# A minibinder against the DUF835 domain-containing protein of Acidiplasma

The starting design is an 88-residue minibinder that lays one helix and one strand against a DUF835 domain-containing protein from Acidiplasma. All structures and changes in binding described here come from computation, not measurement.

Target sequence: MGFLRIIKTDRSSINSLLSRYKIGKILISDGIILDKTVLNYNVKIQRVLTPYQLENILINSHEGSFLIVISTITLESWDTMELSVVSDLIRRMVAYGNDIVINLAGPETLNCEMIQ

Starting binder sequence: MSLDEFFTKEEAKELREAVRALAKLLLPDYPETSDKIEELVETGNDDNEDIKNFKIYEEDGFIKIAFYLFAGEFIINITIEIKRRKEQ

The predicted pose of the binder on its target:
């Protein structure tokens, strides 16, 4: 059994999350800019613009540990029906031993300096 | 409301936003469950058939909400973490 964490933190939180959790892949929603210090970690980074992209990436990803950084604006713009498929996948991935950390990005997080 | 009695206005707002995000990203097909989680967060109760061991507590500078969610054939351990903020 993996875990699911939902975290709402300030703009400096990404590095703290990477030090607290063993993350293999970071997924960043539209408008999110990561600090260049993220490159000091052994992580893969992918941009996610739609729920379908999120589903496709997760299905094809085998890292076992994921950090999803998503702004509330982006999440609210995503269609609920599209999210129902992704949410089922996320629940199954956690049940099968994947660790998923979701960082709800506020305005401060949008000032991170790296774009994918 | 009960949540506002224990946490700052900013903390309560962030907690409510985290619960809404949980509902949309993880439970879009389960509005009754997401409404119940929101109710448990607001009241501090843990009386629910789908949500077990519901706790709200402070640890390591974070406000934490932890529970087990029954999701079909699986039990999922969920934790929500909000940075503890003291008003100045």
């Amino acid at each position: 059994m993996g875990f699911l964490r939902i975290i709402k933190t300030d703009r400096s939180s990404i590095n703290s999350l990477l030090s607290r959790y063993k993350i293999g892949k970071i997924l960043i929603s539209d408008g999110i800019i990561l600090d260049k210090t993220v490159l000091n970690y052994n992580v893969k980074i992918q941009r996610v613009l739609t729920p379908y992209q999120l589903e496709n990436i997760l299905i094809n990803s085998h890292e076992g540990s994921f950090l999803i950084v998503i702004s509330t604006i982006t999440l609210e713009s995503w269609d609920t029906m599209e999210l129902s498929v992704v949410s089922d996948l996320i629940r199954r991935m956690v049940a099968y031993g994947n660790d998923i950390v979701i960082n709800l990005a506020g305005p401060e997080t949008l000032n991170c300096e790296m774009i994918q | 409301m009960s949540l506002d009695e224990f946490f700052t206005k900013e903390e309560a707002k962030e907690l409510r936003e985290a619960v809404r995000a949980l509902a949309k990203l993880l439970l879009p097909d389960y509005p009754e469950t997401s409404d119940k989680i929101e109710e448990l967060v607001e009241t501090g109760n843990d009386d629910n058939e789908d949500i077990k061991n519901f706790k709200i507590y402070e640890e390591d500078g974070f406000i934490k909400i932890a529970f087990y969610l029954f999701a079909g054939e699986f039990i999922i351990n969920i934790t929500i973490e909000i940075k503890r903020r003291k008003e100045q």

The binder's strand 3 pairs with the target's first strand, making backbone hydrogen bonds from Asn77, Thr79 and Glu81 to target Leu4, Ile6 and Lys8. Alongside it, helix 1 brings Ala21, Leu22, Leu25 and Leu26 against a nonpolar surface that includes target Leu4, Ile6, Leu75, Ile90, Ile102 and Leu104. Charged residues border this region. Every edit is to the binder, and each mutant is built on and compared with the best design so far.

## Helix 1 and strand 3 along the target's first strand

The mutant p.Glu17Leu, in helix 1, is predicted to bind far more weakly than the starting design. Binder Glu17 lies against target Lys8 and forms a salt bridge with it. Leucine cannot pair with that charge, and the mutant has no reliably modelled placement on the target. The salt bridge probably matters, so Glu17 stays.

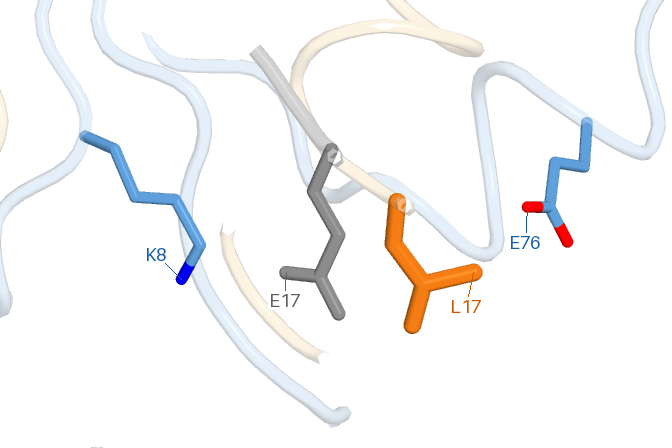
The edit p.Glu17Leu near target Lys8 and Glu76, with the old side chain in gray, the new one in orange and target residues in blue. These views use one predicted model apiece and draw its polar contacts as dashes; a bond that most other predictions lack is treated as absent in the text.

With p.Thr79Glu, in strand 3, the predicted effect is positive. Binder Thr79 hydrogen-bonds to target Arg5, whereas glutamate makes a salt bridge with it and keeps the backbone pairing to target Leu4 and Ile6. Matching the arginine's charge is the likely benefit, although binder Tyr30 and Tyr68 also gain contacts with target Arg91 and Met1, respectively. This becomes the best design so far.

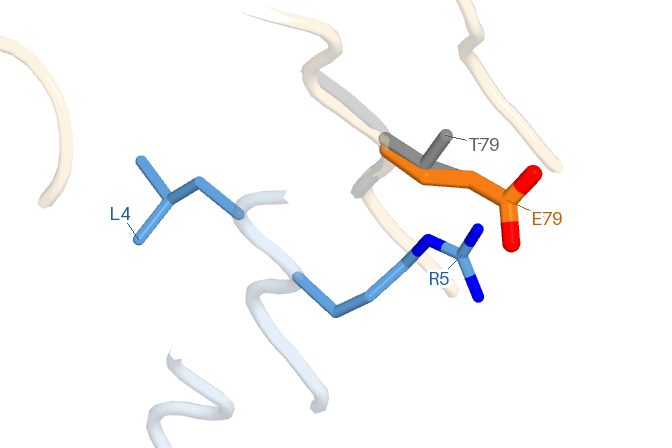
The edit p.Thr79Glu beside target Leu4 and Arg5.

The triple mutant p.Lys13Tyr/p.Glu17Trp/p.Phe62Trp underperforms badly in silico and is dropped. Before the edits, binder Lys13 has no consistent target contact, Glu17 pairs with target Lys8, and Phe62 in strand 2 rests on target Thr9. Afterwards no trustworthy complex emerges. Losing the Glu17 salt bridge again is a plausible cause, but any of the new aromatic rings could contribute.

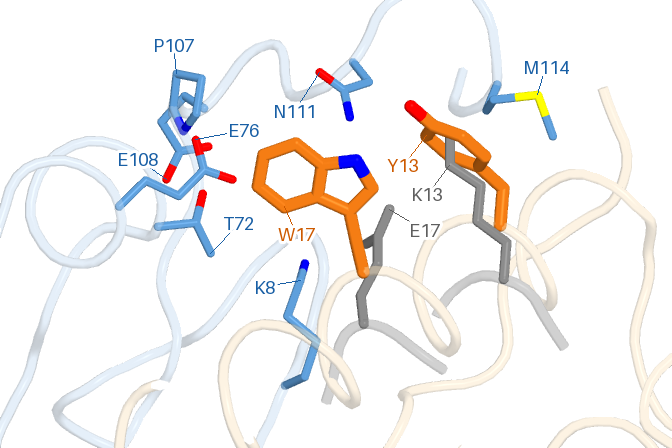
The edits p.Glu17Trp and p.Lys13Tyr, with target residues including Lys8, Thr72 and Glu76.

Combining p.Leu25Tyr/p.Ile80Thr/p.Lys83Asn gives what is expected to be a much weaker binder. Binder Leu25 sits against target Leu75 and Ile102, Ile80 grazes target Ile6, and Lys83 forms a salt bridge with target Asp10. The edits add polar groups at two nonpolar sites and remove a charge. The mutant's position on the target is too uncertain to separate these effects, and none of the edits is kept.

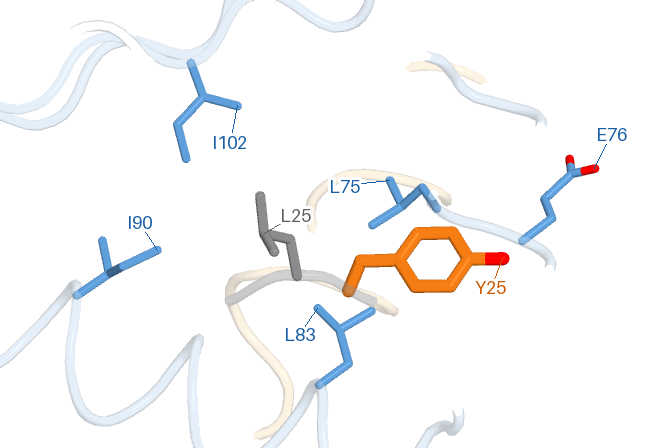
The edit p.Leu25Tyr among target Leu75, Leu83, Ile90 and Ile102.

For p.Leu25Met/p.Pro28Val/p.Ile78Phe, the predicted effect is negative. Binder Met25 retains target Leu75 and gains a backbone hydrogen bond to target Ser87, but loses Ile102. In the binder's loop, Val28 gives up the proline's contacts with target Ser84 and Ser87, while in strand 3 Phe78 no longer holds against target Leu4. Poorer packing at all three sites probably contributes, and the original residues stay.

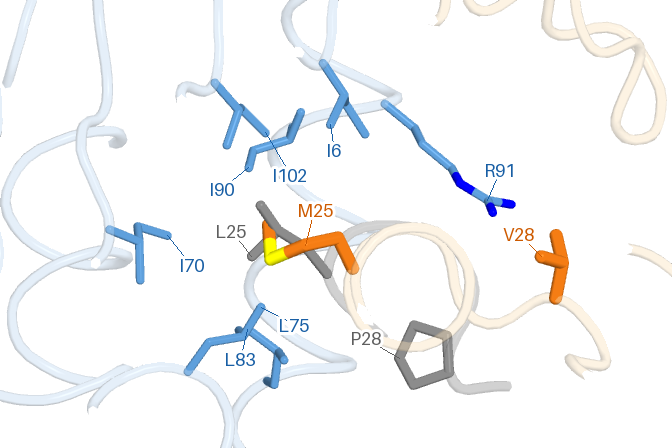
The edits p.Leu25Met and p.Pro28Val, with target residues including Leu75, Ile90 and Ile102.

At the end of strand 3, p.Lys83Gln is predicted to bind more tightly. Binder Lys83 touches target Thr9 and Asp10, forming a salt bridge with the latter, and glutamine keeps only the Thr9 contact. These contacts do not explain the gain, but they suggest that this salt bridge is dispensable. Gln83 joins Glu79 in the best design so far.

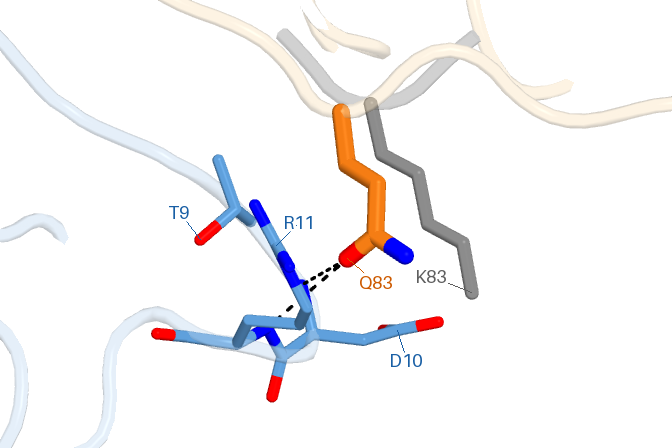
The edit p.Lys83Gln beside target Thr9, Asp10 and Arg11.

## The nonpolar face of helix 1

The pair p.Leu25Tyr/p.Ile75Glu is predicted to bind much more weakly and is set aside. Binder Tyr25 touches target Leu75 and Leu83 in place of Leu75 and Ile102, and Glu75 in strand 3 only brushes target Met1, which the isoleucine lay against. Binder Glu14, Ala21 and Lys24 all lose contacts too. The large ring may displace helix 1, though the glutamate could share responsibility.

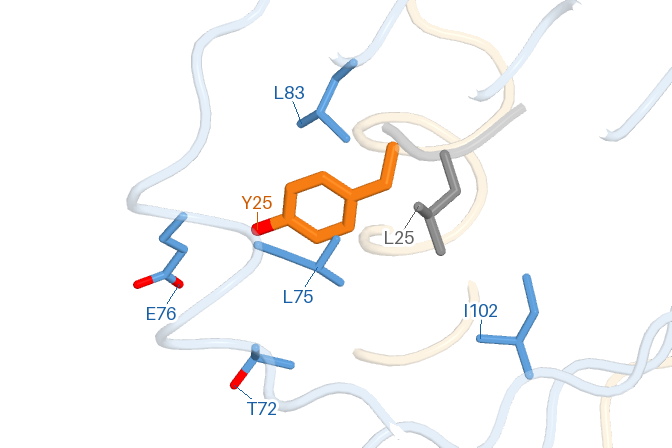
The edit p.Leu25Tyr near target Leu75, Leu83 and Ile102.

On its own, p.Leu25Phe underperforms by a wide margin in silico. The ring keeps the leucine's contacts with target Leu75 and Ile102 and even reaches Ile70. However, binder Tyr30 loses target Arg91, and binder Ile78 loses target Leu4. Phenylalanine has no hydroxyl, so bulk or shape seems a likelier problem than polarity for aromatic residues here. Leu25 is retained.

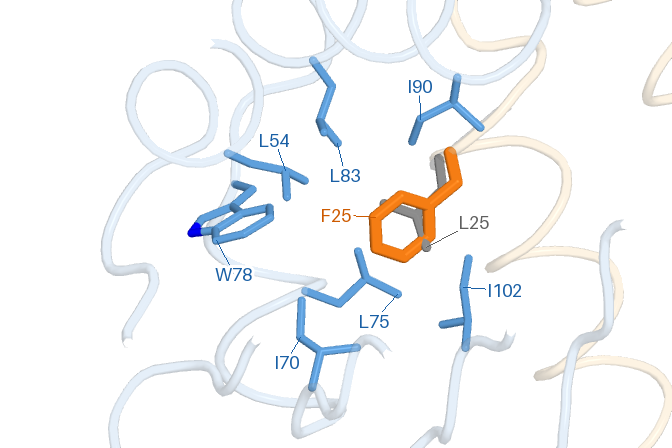
The edit p.Leu25Phe among target Ile70, Leu75, Ile90 and Ile102.

One helical turn earlier, p.Leu22Phe is expected to be a weaker binder. Both side chains meet target Ile6, and binder Ile80 now does so as well, but binder Leu26 loses target Arg91 and binder Ile82 loses target Lys8. The ring may fit only by shifting its neighbours, and it is not carried forward.

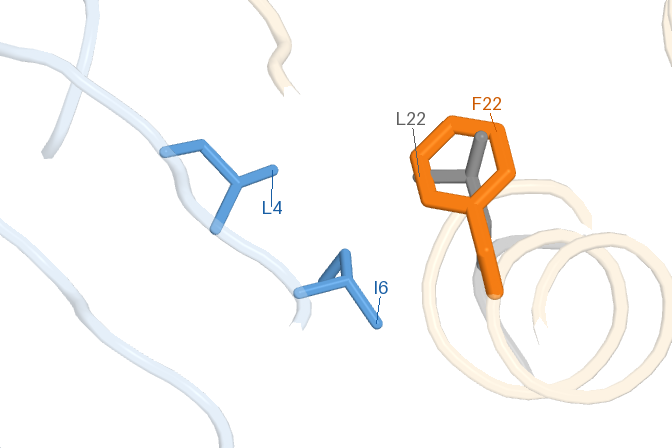
The edit p.Leu22Phe beside target Leu4 and Ile6.

The double mutant p.Leu22Met/p.Leu27Val also underperforms in silico. Binder Met22 preserves the contact with target Ile6. In the loop, Val27 skims target Ser87 and Arg91, where leucine skimmed only Arg91. Binder Leu26 and Tyr30 lose their packing against target Arg91, and binder Asp29 loses a hydrogen bond to target Ser84. Either edit could be unsettling the helix end, and both are discarded.

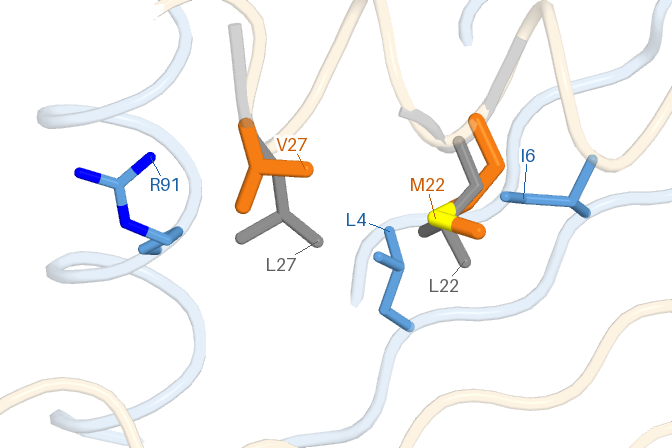
The edits p.Leu22Met and p.Leu27Val with target Leu4, Ile6 and Arg91.

At the same positions, p.Leu22Ile/p.Leu27Ile has a strongly negative predicted effect. Binder Ile22 still meets target Ile6, and Ile27 lightly touches target Ser87 and Arg91. Yet binder Leu26 loses packing with target Ile90 and Arg91, and binder Glu14 with target Lys8. Isoleucine is the same size as leucine but branches nearer the backbone, so shape probably matters at one or both sites. The leucines stay.

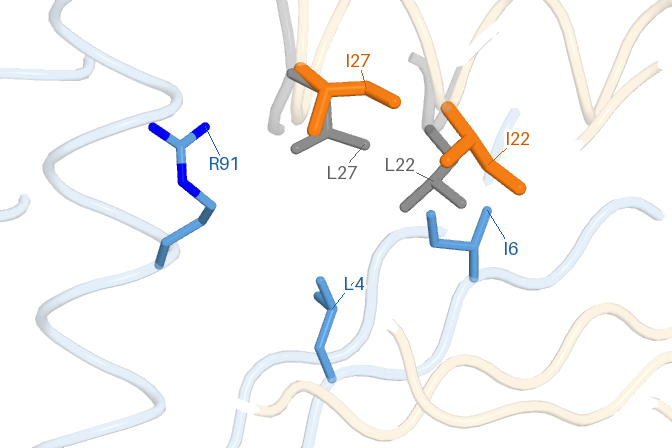
The edits p.Leu22Ile and p.Leu27Ile with target Leu4, Ile6 and Arg91.

The helix 1 mutant p.Glu14Asp/p.Lys24Arg outperforms the best design so far in silico and replaces it. Binder Asp14 stays against target Lys8. Arg24 keeps the lysine's hydrogen bonds to the backbone of target Leu75, Glu76 and Trp78, and adds one to Thr80 along with packing against Glu76. Binder Arg20 also gains a salt bridge to target Glu76. Arginine's broad guanidinium group seems well suited to this cluster of acceptors, although neither edit is tested alone.

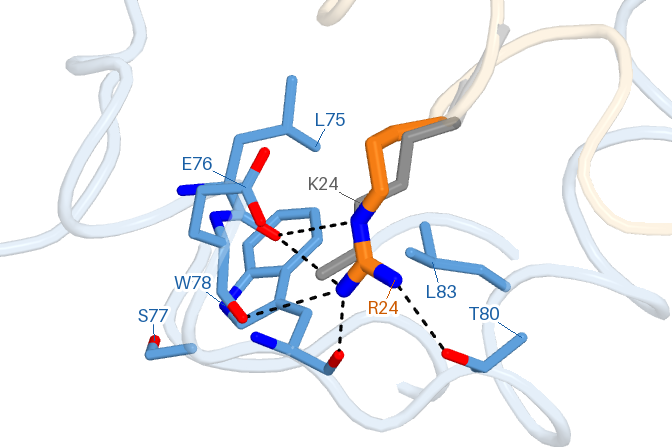
The edit p.Lys24Arg near target Leu75, Glu76, Trp78 and Thr80.

## Around target Leu4 and Arg91

With p.Ala18Gly/p.Leu26Phe, the design is predicted to bind more weakly. Binder Gly18, like alanine, makes only slight contact with target Ile6 and Leu104. Phe26 keeps the leucine's contacts with target Leu4, Ile90 and Arg91, but binder Ile76 loses Arg91. Glycine may destabilize the helix, or the ring may crowd strand 3. Neither edit is adopted.

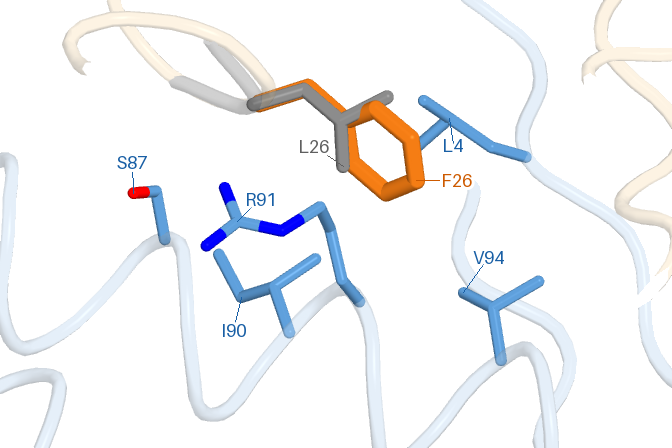
The edit p.Leu26Phe among target Leu4, Ile90, Arg91 and Val94.

The single edit p.Leu26Val leaves predicted binding about the same. The shorter side chain keeps target Leu4 and Arg91 but releases Ile90, which binder Leu25 picks up. Binder Arg24 loses its hydrogen bonds to target Glu76 and Thr80. The site appears to tolerate a smaller residue, but the best design so far is unchanged.

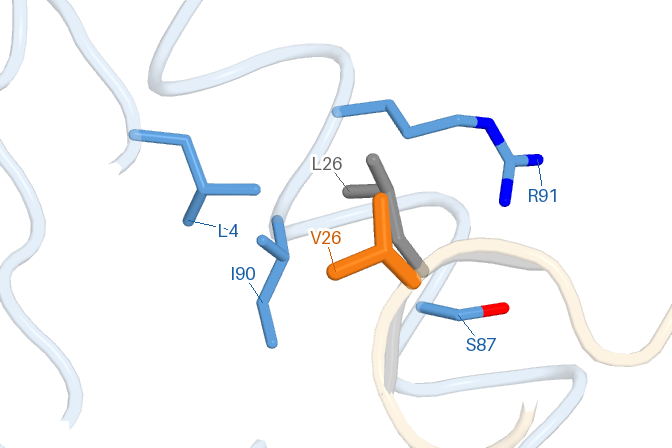
The edit p.Leu26Val near target Leu4, Ile90 and Arg91.

The combination p.Asp14Ser/p.Leu26Met/p.Glu79Lys is expected to be a weaker binder and is dropped. Binder Ser14 still touches target Lys8, though without a negative charge, and Met26 reproduces the leucine's contacts. Lys79 keeps the strand pairing but replaces the salt bridge to target Arg5 with a like charge close by. Repulsion would agree with the earlier gain from Glu79, but the other edits cannot be excluded.

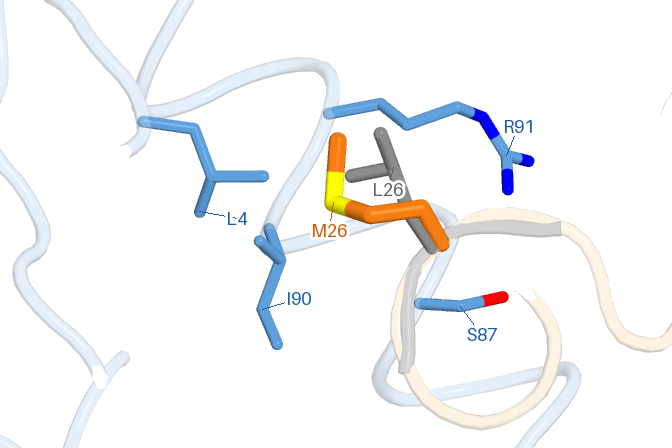
The edit p.Leu26Met near target Leu4, Ile90 and Arg91.

In strand 3, p.Asn77Asp has an essentially neutral predicted effect. Aspartate preserves the contact with target Phe3 and the backbone pairing with Leu4, and adds a salt bridge and a backbone hydrogen bond to Arg5. Binder Arg24 loses its hydrogen bond to target Glu76. With binder Glu79 already paired to target Arg5, a second acid may add little, and Asn77 stays.

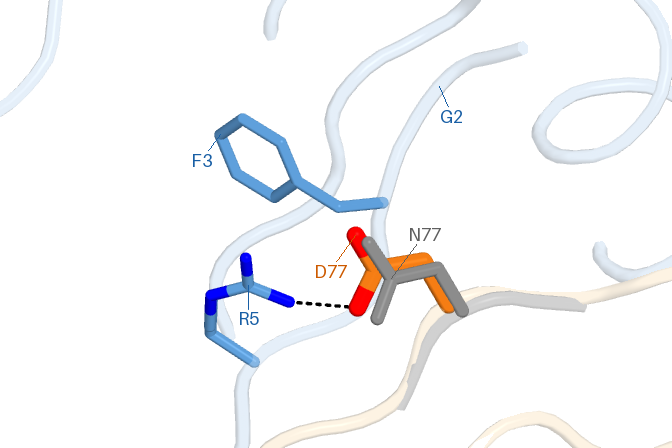
The edit p.Asn77Asp beside target Gly2, Phe3 and Arg5.

The mutant p.Leu26Val/p.Phe74Asp/p.Ile76Leu is predicted to bind more tightly and becomes the best design so far. Binder Val26 again releases target Ile90, and Leu76 keeps the isoleucine's contacts with target Arg91 and Val94. At binder position 74, packing against target Arg92, Ala95 and Tyr96 gives way to a salt bridge with Arg91. Since Val26 alone is neutral, the gain probably involves the strand edits, perhaps through this new charge pair.

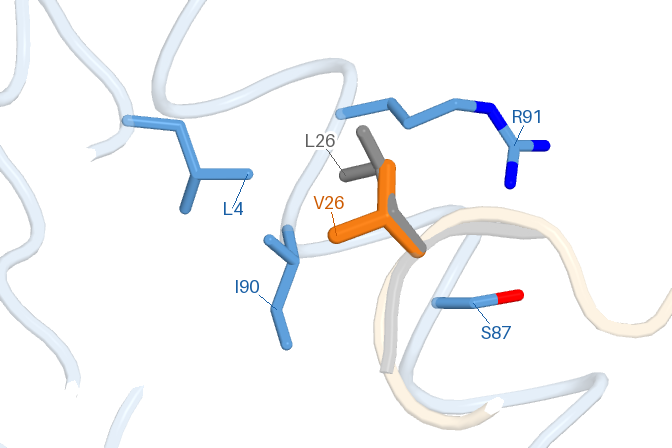
The edit p.Leu26Val with target Leu4, Ser87, Ile90 and Arg91.

## The helix face and the neighbouring strands

Predicted binding is roughly unchanged with p.Leu25Ile/p.Lys64Arg. Binder Ile25 keeps target Leu75 and Ile102 but loses Ile90, and Arg64 in strand 2 leaves a positive charge near target Arg20, just as lysine does. Both edits conserve the chemistry of their sites, which may explain the similar result. Neither is carried forward.

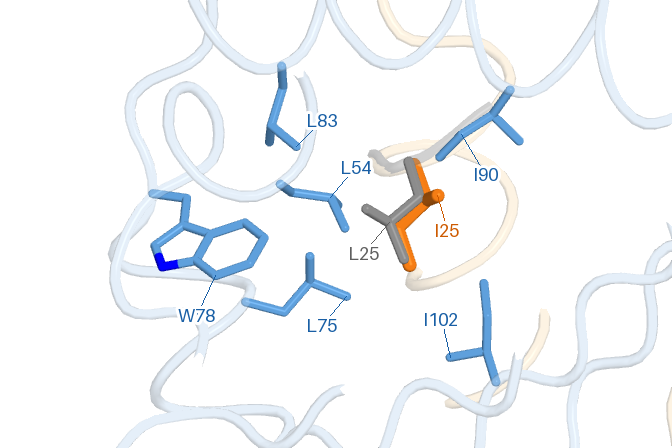
The edit p.Leu25Ile among target Leu75, Ile90 and Ile102.

The pair p.Ala21Ser/p.Leu76Phe is expected to be a far weaker binder and is not kept. Binder Ser21 still meets target Leu104, and Phe76 still meets target Arg91 and Val94. However, binder Asp14 loses its salt bridge to target Lys8, and binder Asp74 no longer lies against target Arg91. A hydroxyl at a nonpolar contact, a crowding ring, or both could be responsible.

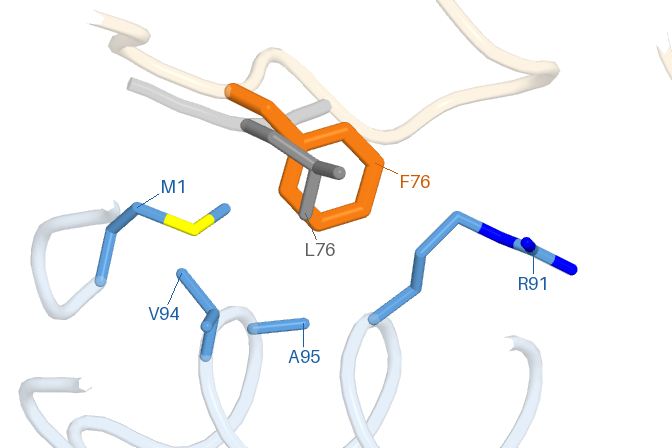
The edit p.Leu76Phe near target Met1, Arg91, Val94 and Ala95.

## What this target wants from a binder

The best design overall carries p.Glu14Asp/p.Lys24Arg/p.Leu26Val/p.Phe74Asp/p.Ile76Leu/p.Thr79Glu/p.Lys83Gln. It is predicted to bind far more tightly than the start, with a confidently modelled interface.

Final binder sequence: MSLDEFFTKEEAKDLREAVRALARLVLPDYPETSDKIEELVETGNDDNEDIKNFKIYEEDGFIKIAFYLFAGEDILNIEIEIQRRKEQ

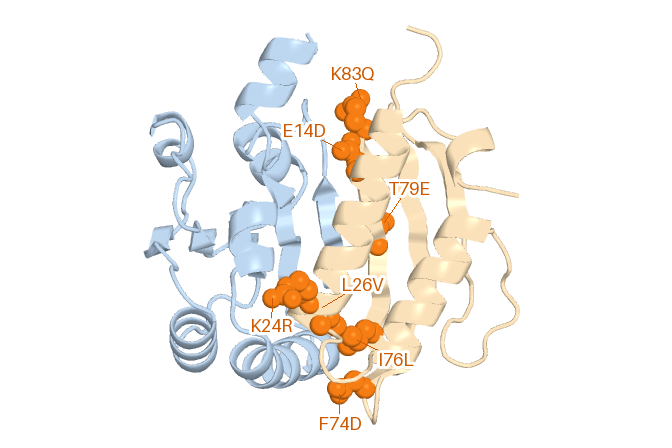
The whole final complex, with the target in pale blue, the binder in pale orange and side chains that differ from the start as orange spheres.

The predictions favor a binder strand that pairs with target Leu4, Ile6 and Lys8, next to a compact aliphatic surface. On the binder, that means Ala21, Leu22, leucine or isoleucine at 25, leucine or valine at 26, and Leu76 and Ile78, with Leu27 and Pro28 retained in the loop.

Around this core they favor acids facing the target's basic residues: binder Glu17 and Asp14 at target Lys8, Glu79 at target Arg5, and Asp74 at target Arg91. Binder Arg24 supplies hydrogen bonds to the target backbone at Leu75 and Trp78, and glutamine is preferred to lysine at binder position 83. The support for Asp14, Arg24, Asp74 and Leu76 comes from combined edits.

The predictions argue against removing the charge at binder position 17, placing aromatic rings at 22 or 25, and probably putting a positive charge at 79. Rings at 26 and 76 are also suspect, though neither is tested alone. An added contact or salt bridge is most promising when the surrounding packing survives.